# Designing a nanobody against ribosomal protein uL29

The target is large ribosomal subunit protein uL29 from Candidatus Komeilibacteria.

Target sequence: MKMREIKELTAKQISEKLSELRAQIRDMRFKIASQQTKNVRELRTVRKNIARMLTVQNTKHEEQEVKK

Starting nanobody, numbered sequentially rather than by an antibody scheme: EVQLVESGGGLVQPGGSLRLSCAASGRTISSYQMAWFRQAPGQEREFVAGITVLFGDTLYADSVRGRFTNSRDNSKNTLYLQMNSLRAEDTAVYYCAASKSWRIYELRDPDSYDYWGQGTLVTVSS

Backbone model:
């Protein structure tokens, strides 16, 4: 997605994407621990995506707290 | 619902460069997790490079990292694979693929992809 499209996500959509990203972390850690995959770069990418999505969430929270 | 057409394959000498294009129609490519796969004769399809939906992160097979660059041009609805420092072992039919899934751990799995192009042949030979 473009950054503009990401910033237009609703709080619900952001929460859903975070939940799925966290599920991906769990699934990958299980597969790595059981030696079913060595996709460490993908795990790092998912962690980075969580951090970026949390930044988007925090930005939206700050915007919603601005007096309207 | 999305249609993919690869182009840009051809014959090139070792050390040479090619740029492959994957033109998409029907839907915008920014909505899909996309990847390049390749298949040499007698071999299974091999992951080459992928791009994630959410933030457009690119991931590469170890065999091509540092030589190939995957990029997306949303204005042309096209995915590119810039291939530099080509080697004989890069000879294959190259396929573009798109998936409705955005699970990053499925990026390398050809069975996770719903839409495929017809392929473009790249031959690296002296």
């Amino acid at each position: 997605m473009k950054m503009r499209e990401i910033k237009e996500l609703t709080a619900k959509q952001i929460s859903e994407k975070l939940s799925e990203l966290r599920a991906q972390i769990r699934d990958m850690r299980f597969k790595i621990a059981s030696q079913q995959t060595k996709n460490v770069r993908e795990l790092r990418t998912v962690r980075k995506n969580i951090a970026r999505m949390l930044t988007v969430q925090n930005t939206k929270h700050e915007e919603q707290e601005v007096k309207k | 619902e999305v249609q993919l057409v690869e182009s840009g394959g051809g014959l090139v000498q070792p050390g040479g460069s090619l740029r492959l294009s994957c033109a998409a129609s029907g839907r915008t490519i920014s909505s899909y997790q996309m990847a390049w796969f390749r298949q040499a004769p007698g071999q299974e399809r091999e992951f080459v490079a992928g791009i994630t939906v959410l933030f457009g992160d690119t991931l590469y097979a170890d065999s091509v990292r540092g030589r190939f660059t995957n990029s997306r041009d949303n204005s042309k609805n096209t995915l590119y694979l810039q291939m530099n420092s080509l080697r004989a072992e890069d000879t294959a039919v190259y396929y573009c693929a798109a998936s409705k899934s955005w699970r990053i751990y499925e990026l390398r799995d050809p069975d996770s992809y719903d839409y495929w192009g017809q392929g473009t042949l790249v031959t690296v030979s002296s």

Every structure and binding outcome here is a computational prediction, and none has been measured in an experiment.

1. Problem: The starting nanobody is the first incumbent. Its Leu59, in CDR2, rests against target Glu42, while Ile104, in CDR3, touches target Glu42, Thr45 and Val46 and hydrogen-bonds through its backbone to Gln24. What happens when L59I and I104L exchange these isomers? Solution: The mutant is a poorer predicted binder, and the incumbent stays. No reliable pose emerges. Size and greasiness are conserved, so side-chain branching probably matters at one or both sites.

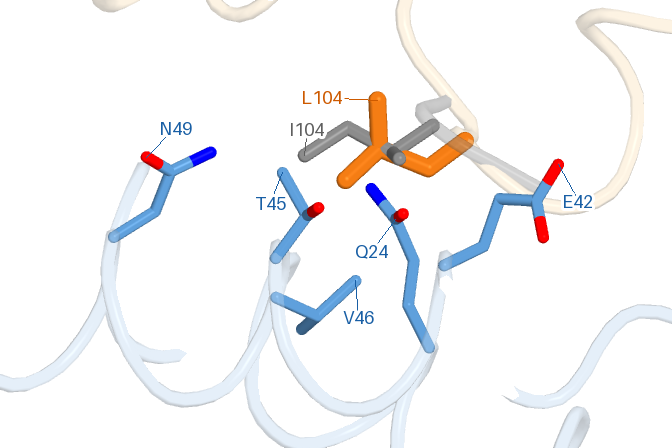
Binder substitution I104L beside target Gln24, Glu42, Thr45 and Val46, with the old side chain gray, the new one orange and target residues blue. Throughout, dashed lines are the polar contacts of just the one model drawn; the description keeps to bonds found in a majority of the models.

2. Problem: Binder Leu54, in CDR2, lies against target Lys17 and Met53 and shares a backbone hydrogen bond with Met1. Binder Arg108, in CDR3, forms a salt bridge with target Glu42. How do L54D and R108G fare? Solution: They make a poorer predicted binder and are dropped. The mutant's placement is uncertain. Aspartate brings charge to a hydrophobic contact and glycine cannot form the salt bridge, so either could be responsible.

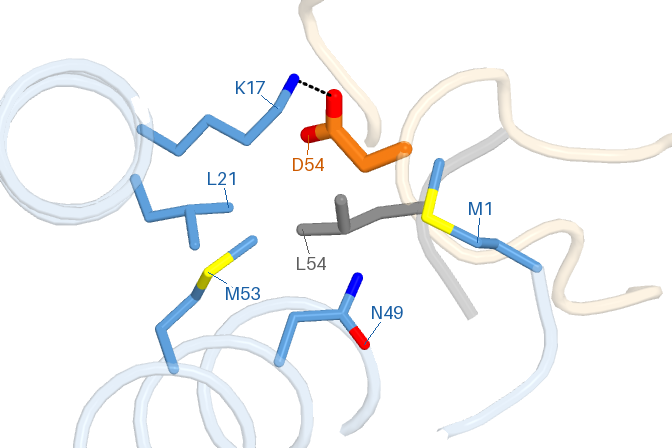
Binder substitution L54D with target Met1, Lys17, Leu21 and Met53.

3. Problem: Binder Ile104 leans on Glu42, Thr45 and Val46, neighbours on one face of a target helix. What does I104A do alone? Solution: The result is a far poorer predicted binder, so isoleucine stays. There is no trustworthy pose to inspect, but alanine's methyl group probably leaves empty much of the space that isoleucine fills against the helix.

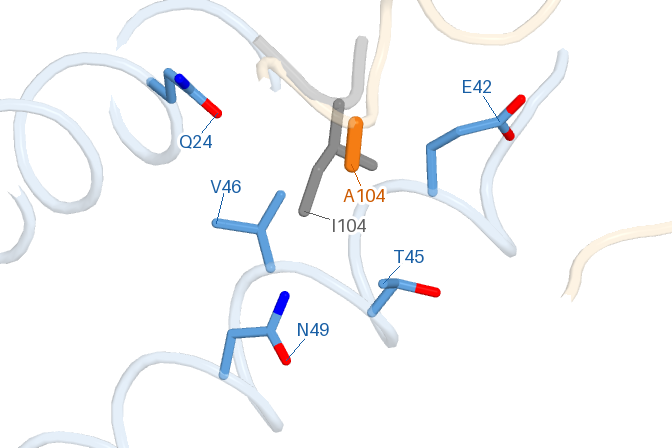
Binder substitution I104A facing target Glu42, Thr45 and Val46.

4. Problem: Binder Val53, in CDR2, meets target Met1 through a hydrogen bond between their backbones. Does changing its side chain with V53K matter? Solution: It does, giving a poorer predicted binder that is set aside. The complex is not modelled with confidence. One plausible cause is repulsion, since lysine adds positive charge near the target's amino terminus and Lys2.

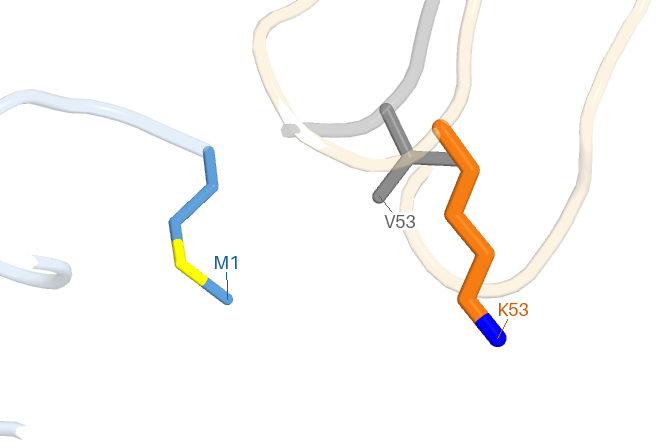
Binder substitution V53K next to target Met1.

5. Problem: In CDR3, binder Arg103 rests on target Gln24, and binder Ile104 spans from Gln24 to the target's Val46 helix. What comes of R103Y with I104V? Solution: This mutant is a far poorer predicted binder, and neither substitution is kept. Its contacts cannot be read reliably. Valine may be too short to fill the site, or the rigid tyrosine ring may disturb the loop, but the pair does not separate these effects.

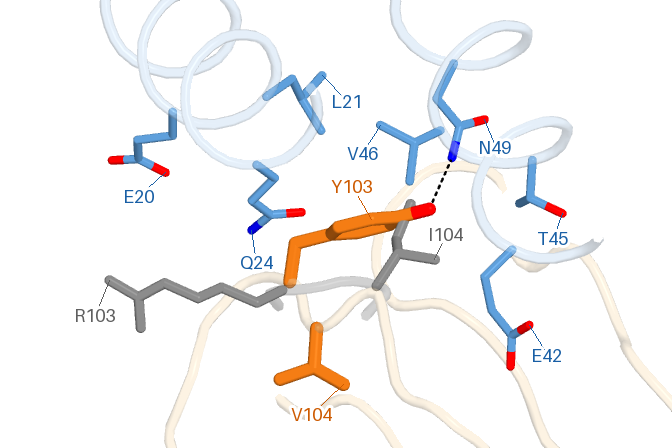
Binder substitutions R103Y and I104V among target Glu20, Gln24, Thr45 and Val46.

6. Problem: Binder Asp57, in CDR2, touches target Thr45, hydrogen-bonds to Asn49 and forms a salt bridge with Arg52. Binder Tyr105, in CDR3, lies across target Gln24, Asp27 and Met28, hydrogen-bonding to Asp27. What is the effect of D57S plus Y105W? Solution: A far poorer predicted binder results, leaving the incumbent in place. The pose is unresolved, but serine lacks the negative charge and tryptophan lacks the hydroxyl, so well-matched polar contacts are probably lost.

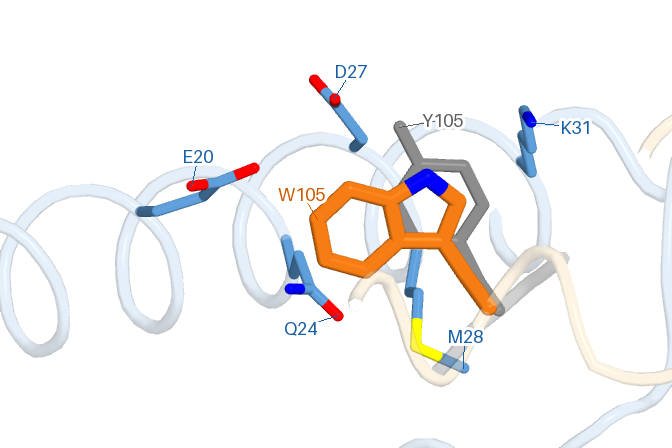
Binder substitution Y105W, laid onto the incumbent's pose, with target Gln24, Asp27 and Met28.

7. Problem: Binder Leu59 and Arg108 both touch target Glu42, the arginine through a salt bridge. How does this patch respond to L59F and R108M? Solution: The mutant is a poorer predicted binder and is discarded. Phe59 spreads across target Arg41, Glu42 and Thr45, but Met108 only grazes Glu42. Binder Asp57 also loses its hydrogen bond to target Asn49, and framework Arg65 parts from target Arg41. The broader packing apparently cannot repay the lost polar contacts.

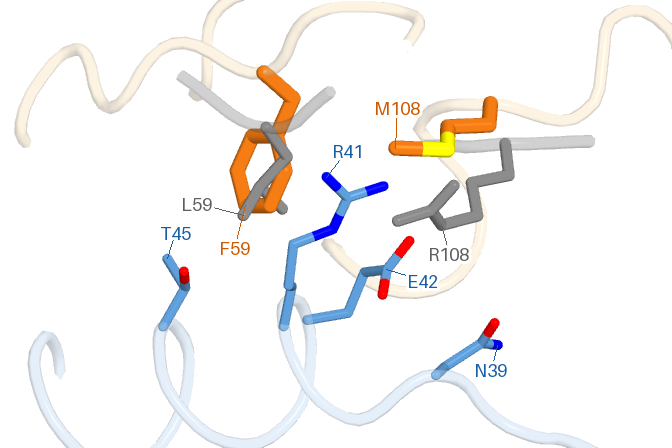
Binder substitutions L59F and R108M around target Arg41, Glu42 and Thr45.

8. Problem: Binder Leu54 sits against target Lys17 and Met53, and binder Leu59 against target Glu42. What if L54Y and L59D replace both leucines? Solution: Together they give a far poorer predicted binder, so both leucines remain. No dependable pose is available. Aspartate beside target Glu42 would bring like charges together, although this mutant alone cannot exclude a cost from the tyrosine.

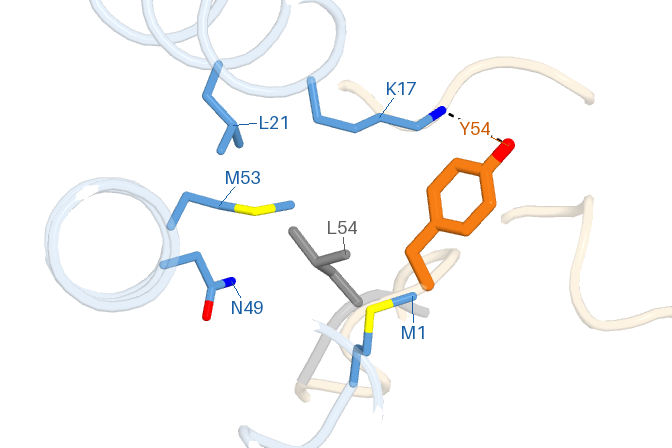
Binder substitution L54Y with target Met1, Lys17, Leu21 and Met53.

9. Problem: Binder Val53 holds target Met1 through its backbone. What follows when V53P constrains that backbone? Solution: Proline makes a poorer predicted binder and is not retained. Pro53 loses the Met1 bond and only brushes target Asn49. Binder Leu54 gives up its own Met1 bond and its contact with target Lys17, and binder Arg103 leaves target Gln24. New contacts appear, including binder Leu54 with target Leu9, but seem not to compensate. Proline's ring and missing amide hydrogen probably disrupt the backbone pairing.

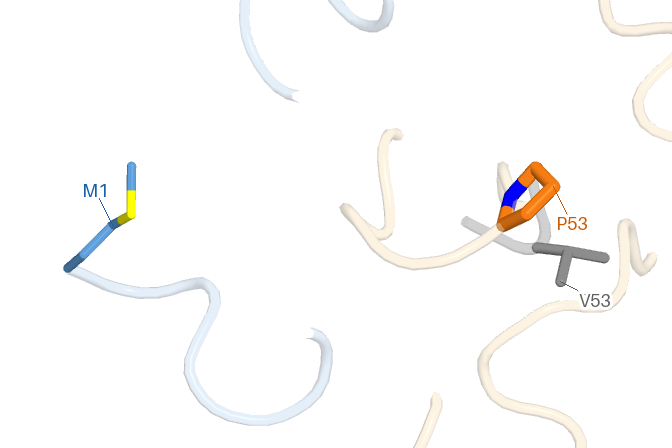
Binder substitution V53P next to target Met1.

10. Problem: Binder Leu54 pairs with the backbone of target Met1 and touches Lys17 and Met53. How does L54Y behave by itself? Solution: It is about as good a predicted binder as the incumbent, which stays. Tyr54 keeps the Met1 bond and trades the old packing for contact with target Leu21 and hydrogen bonds to Glu20 and Gln24, while binder Trp102 gains contact with Met1. The exchange looks even, which points to L59D as the main liability in mutant 8.

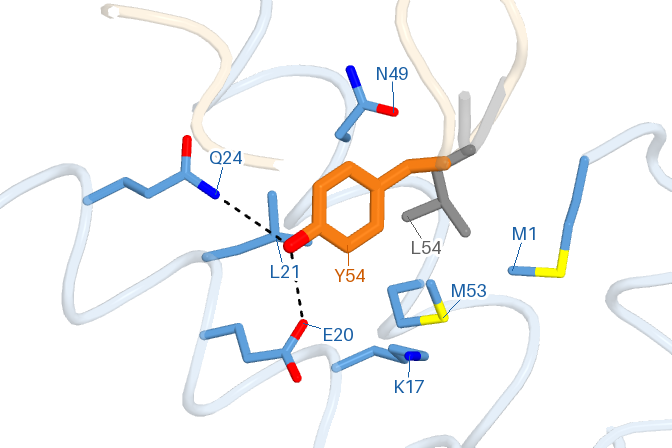
Binder substitution L54Y among target Met1, Glu20, Leu21 and Gln24.

11. Problem: Binder Arg103 lies against target Gln24 without forming a salt bridge. Does R103K make a difference? Solution: As a predicted binder the mutant is essentially unchanged, and arginine is kept. Lys103 rests on the same glutamine, and binder Leu54 gains packing against target Met1. This contact appears to use the long side chain that both residues offer, with no special need for arginine's tip.

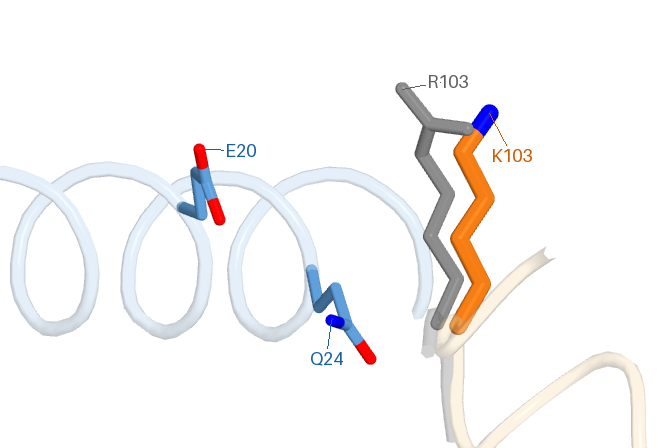
Binder substitution R103K beside target Glu20 and Gln24.

12. Problem: Binder Ile104 covers target Glu42, Thr45 and Val46, while binder Arg108 pairs with the charge of Glu42. Where do I104N and R108K lead? Solution: They yield a far poorer predicted binder, and the incumbent stands. The mutant has no convincing pose. Lysine preserves the charge, so suspicion falls on polar asparagine in a hydrophobic contact, though neither substitution is tested alone.

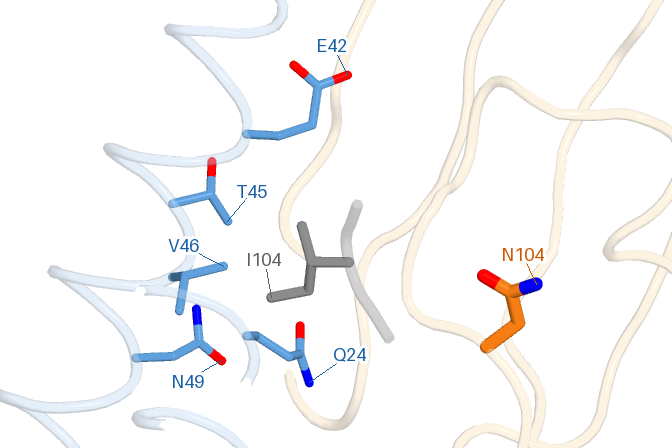
Binder substitution I104N, laid onto the incumbent's pose, with target Glu42, Thr45 and Val46.

13. Problem: Binder Gln33, in CDR1, has no lasting contact with the target, whereas binder Val53 bonds to the backbone of target Met1. What happens when Q33N accompanies V53K? Solution: The pair is a far poorer predicted binder and is dropped. The loss exceeds that from V53K alone, suggesting that Q33N adds a cost in this setting. With no reliable pose, the contacts do not explain why.

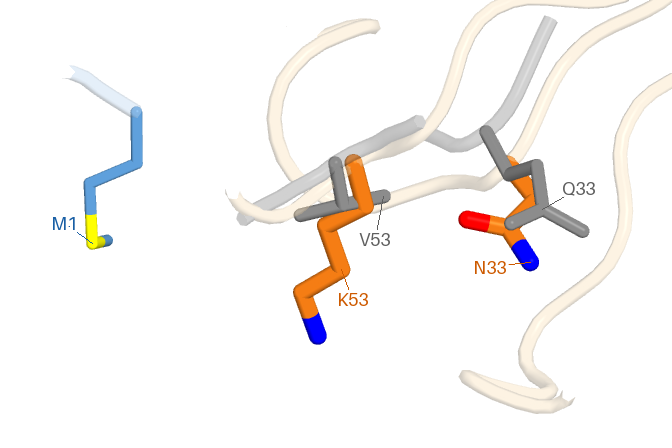
Binder substitutions V53K and Q33N, shown with target Met1.

14. Problem: Binder Leu59 and Ile104 both touch target Glu42, and the Ile104 backbone hydrogen-bonds to target Gln24. How do L59Y and I104P perform? Solution: This is a far poorer predicted binder, so the incumbent continues. Its binding geometry is uncertain. Proline could reshape the CDR3 backbone while removing isoleucine's packing, and the tyrosine's share is unknown.

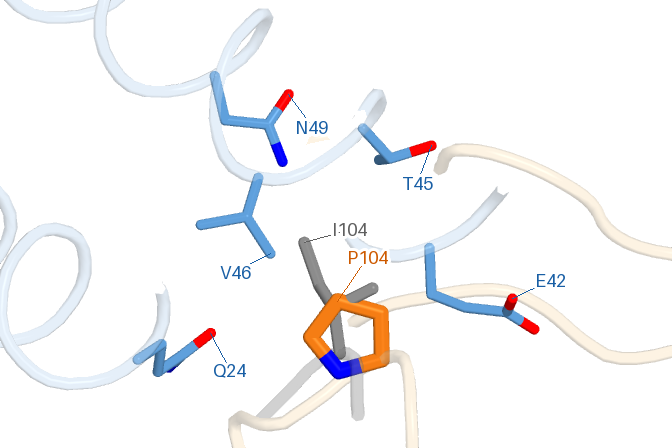
Binder substitution I104P with target Gln24, Glu42, Thr45 and Val46.

15. Problem: Binder Leu54 contacts target Lys17 and Met53, and binder Ile104 contacts target Glu42, Thr45 and Val46. What do the aromatic rings of L54F and I104Y bring? Solution: They produce a poorer predicted binder, and neither is carried forward. No firm pose emerges. Since position 54 tolerates tyrosine, the likelier difficulty is fitting a broad ring at 104.

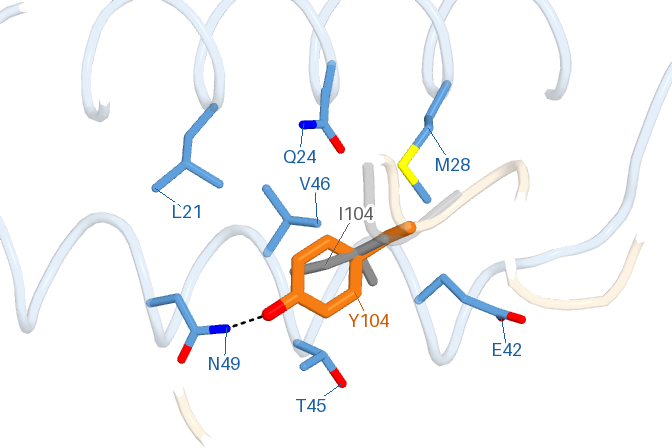
Binder substitution I104Y among target Leu21, Gln24, Met28 and Val46.

16. Problem: Binder Thr28, in CDR1, makes no steady contact with the target, and binder Val53 bonds to target Met1. What is the outcome of T28D with V53S? Solution: The mutant is a better predicted binder and becomes the incumbent. Asp28 forms a salt bridge with target Lys2, and Ser53 keeps the backbone bond. Binder Ser30 now touches Lys2 and pairs with the Met1 backbone, while binder Leu54 settles against Met1. Recruiting CDR1 to the target's amino terminus probably explains the gain, though neither substitution can claim it alone.

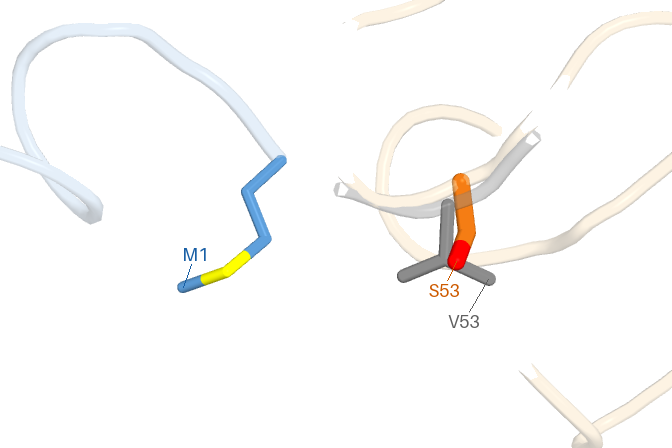
Binder substitution V53S next to target Met1.

17. Problem: In the new incumbent, Ser31 of CDR1 has no persistent target contact, and Ser53 holds the backbone of target Met1. How do S31H and S53E fare? Solution: They give a better predicted binder, and both are carried forward. His31 hydrogen-bonds to target Glu5 and Glu53 preserves the Met1 bond, although binder Leu54 loses its packing against Met1. The new hydrogen bond may help, as may negative charge near the target's positive amino terminus, which would fit the result for V53K.

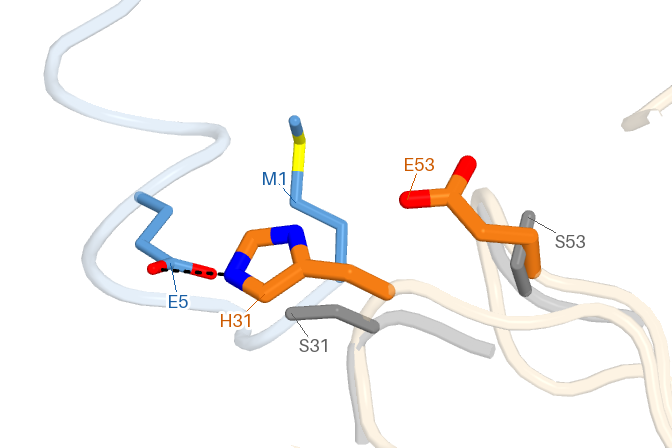
Binder substitutions S53E and S31H with target Met1 and Glu5.

18. Problem: Binder Trp102, in CDR3, lies across target Lys17, Glu20 and Leu21. What does the smaller ring of W102H do? Solution: Histidine makes a better predicted binder, and this mutant takes over as incumbent. His102 only skims target Gln24, so its contacts do not explain the gain. Removing bulk might let neighbouring residues settle more comfortably, but that is conjecture.

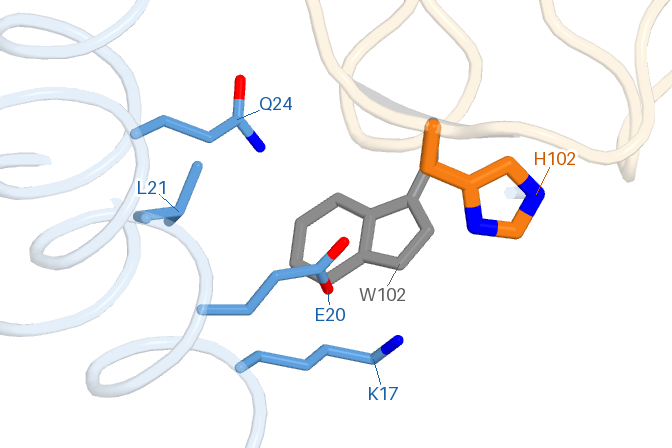
Binder substitution W102H beside target Lys17, Glu20, Leu21 and Gln24.

The best design overall carries T28D, S31H, V53E and W102H. It is a far better predicted binder than the starting nanobody, and its interface is modelled with moderate confidence.

Final sequence: EVQLVESGGGLVQPGGSLRLSCAASGRDISHYQMAWFRQAPGQEREFVAGITELFGDTLYADSVRGRFTNSRDNSKNTLYLQMNSLRAEDTAVYYCAASKSHRIYELRDPDSYDYWGQGTLVTVSS

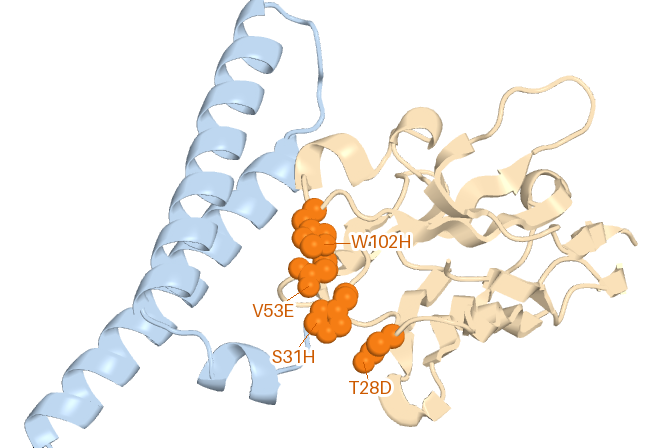
The whole final complex, with the target pale blue, the binder pale orange and the side chains that differ from the start as orange spheres.

The predictions favor a binder that surrounds the target's amino terminus with polar and acidic groups. Binder Asp28 pairs with target Lys2, His31 reaches target Glu5, and the backbones of Ser30 and Glu53 hold target Met1. Serine or glutamate is compatible with position 53, whereas lysine and proline are best avoided.

Along the target's helices, the predictions favor isoleucine at binder position 104. Every mutant that replaces it is a poorer predicted binder, though only alanine is tested alone. Paired substitutions also argue for keeping binder Asp57 opposite target Lys48 and Arg52, Tyr105 opposite target Asp27, and Arg108 opposite target Glu42, with leucine and no negative charge at 59. Binder Phe55, never varied, nestles against target Ile6, Asn49, Arg52 and Met53.

There is more freedom at binder position 54, which accepts leucine or tyrosine, and at 103, which accepts arginine or lysine. At 102 the predictions prefer histidine to tryptophan, so a large side chain can be worth replacing even when it touches more of the target.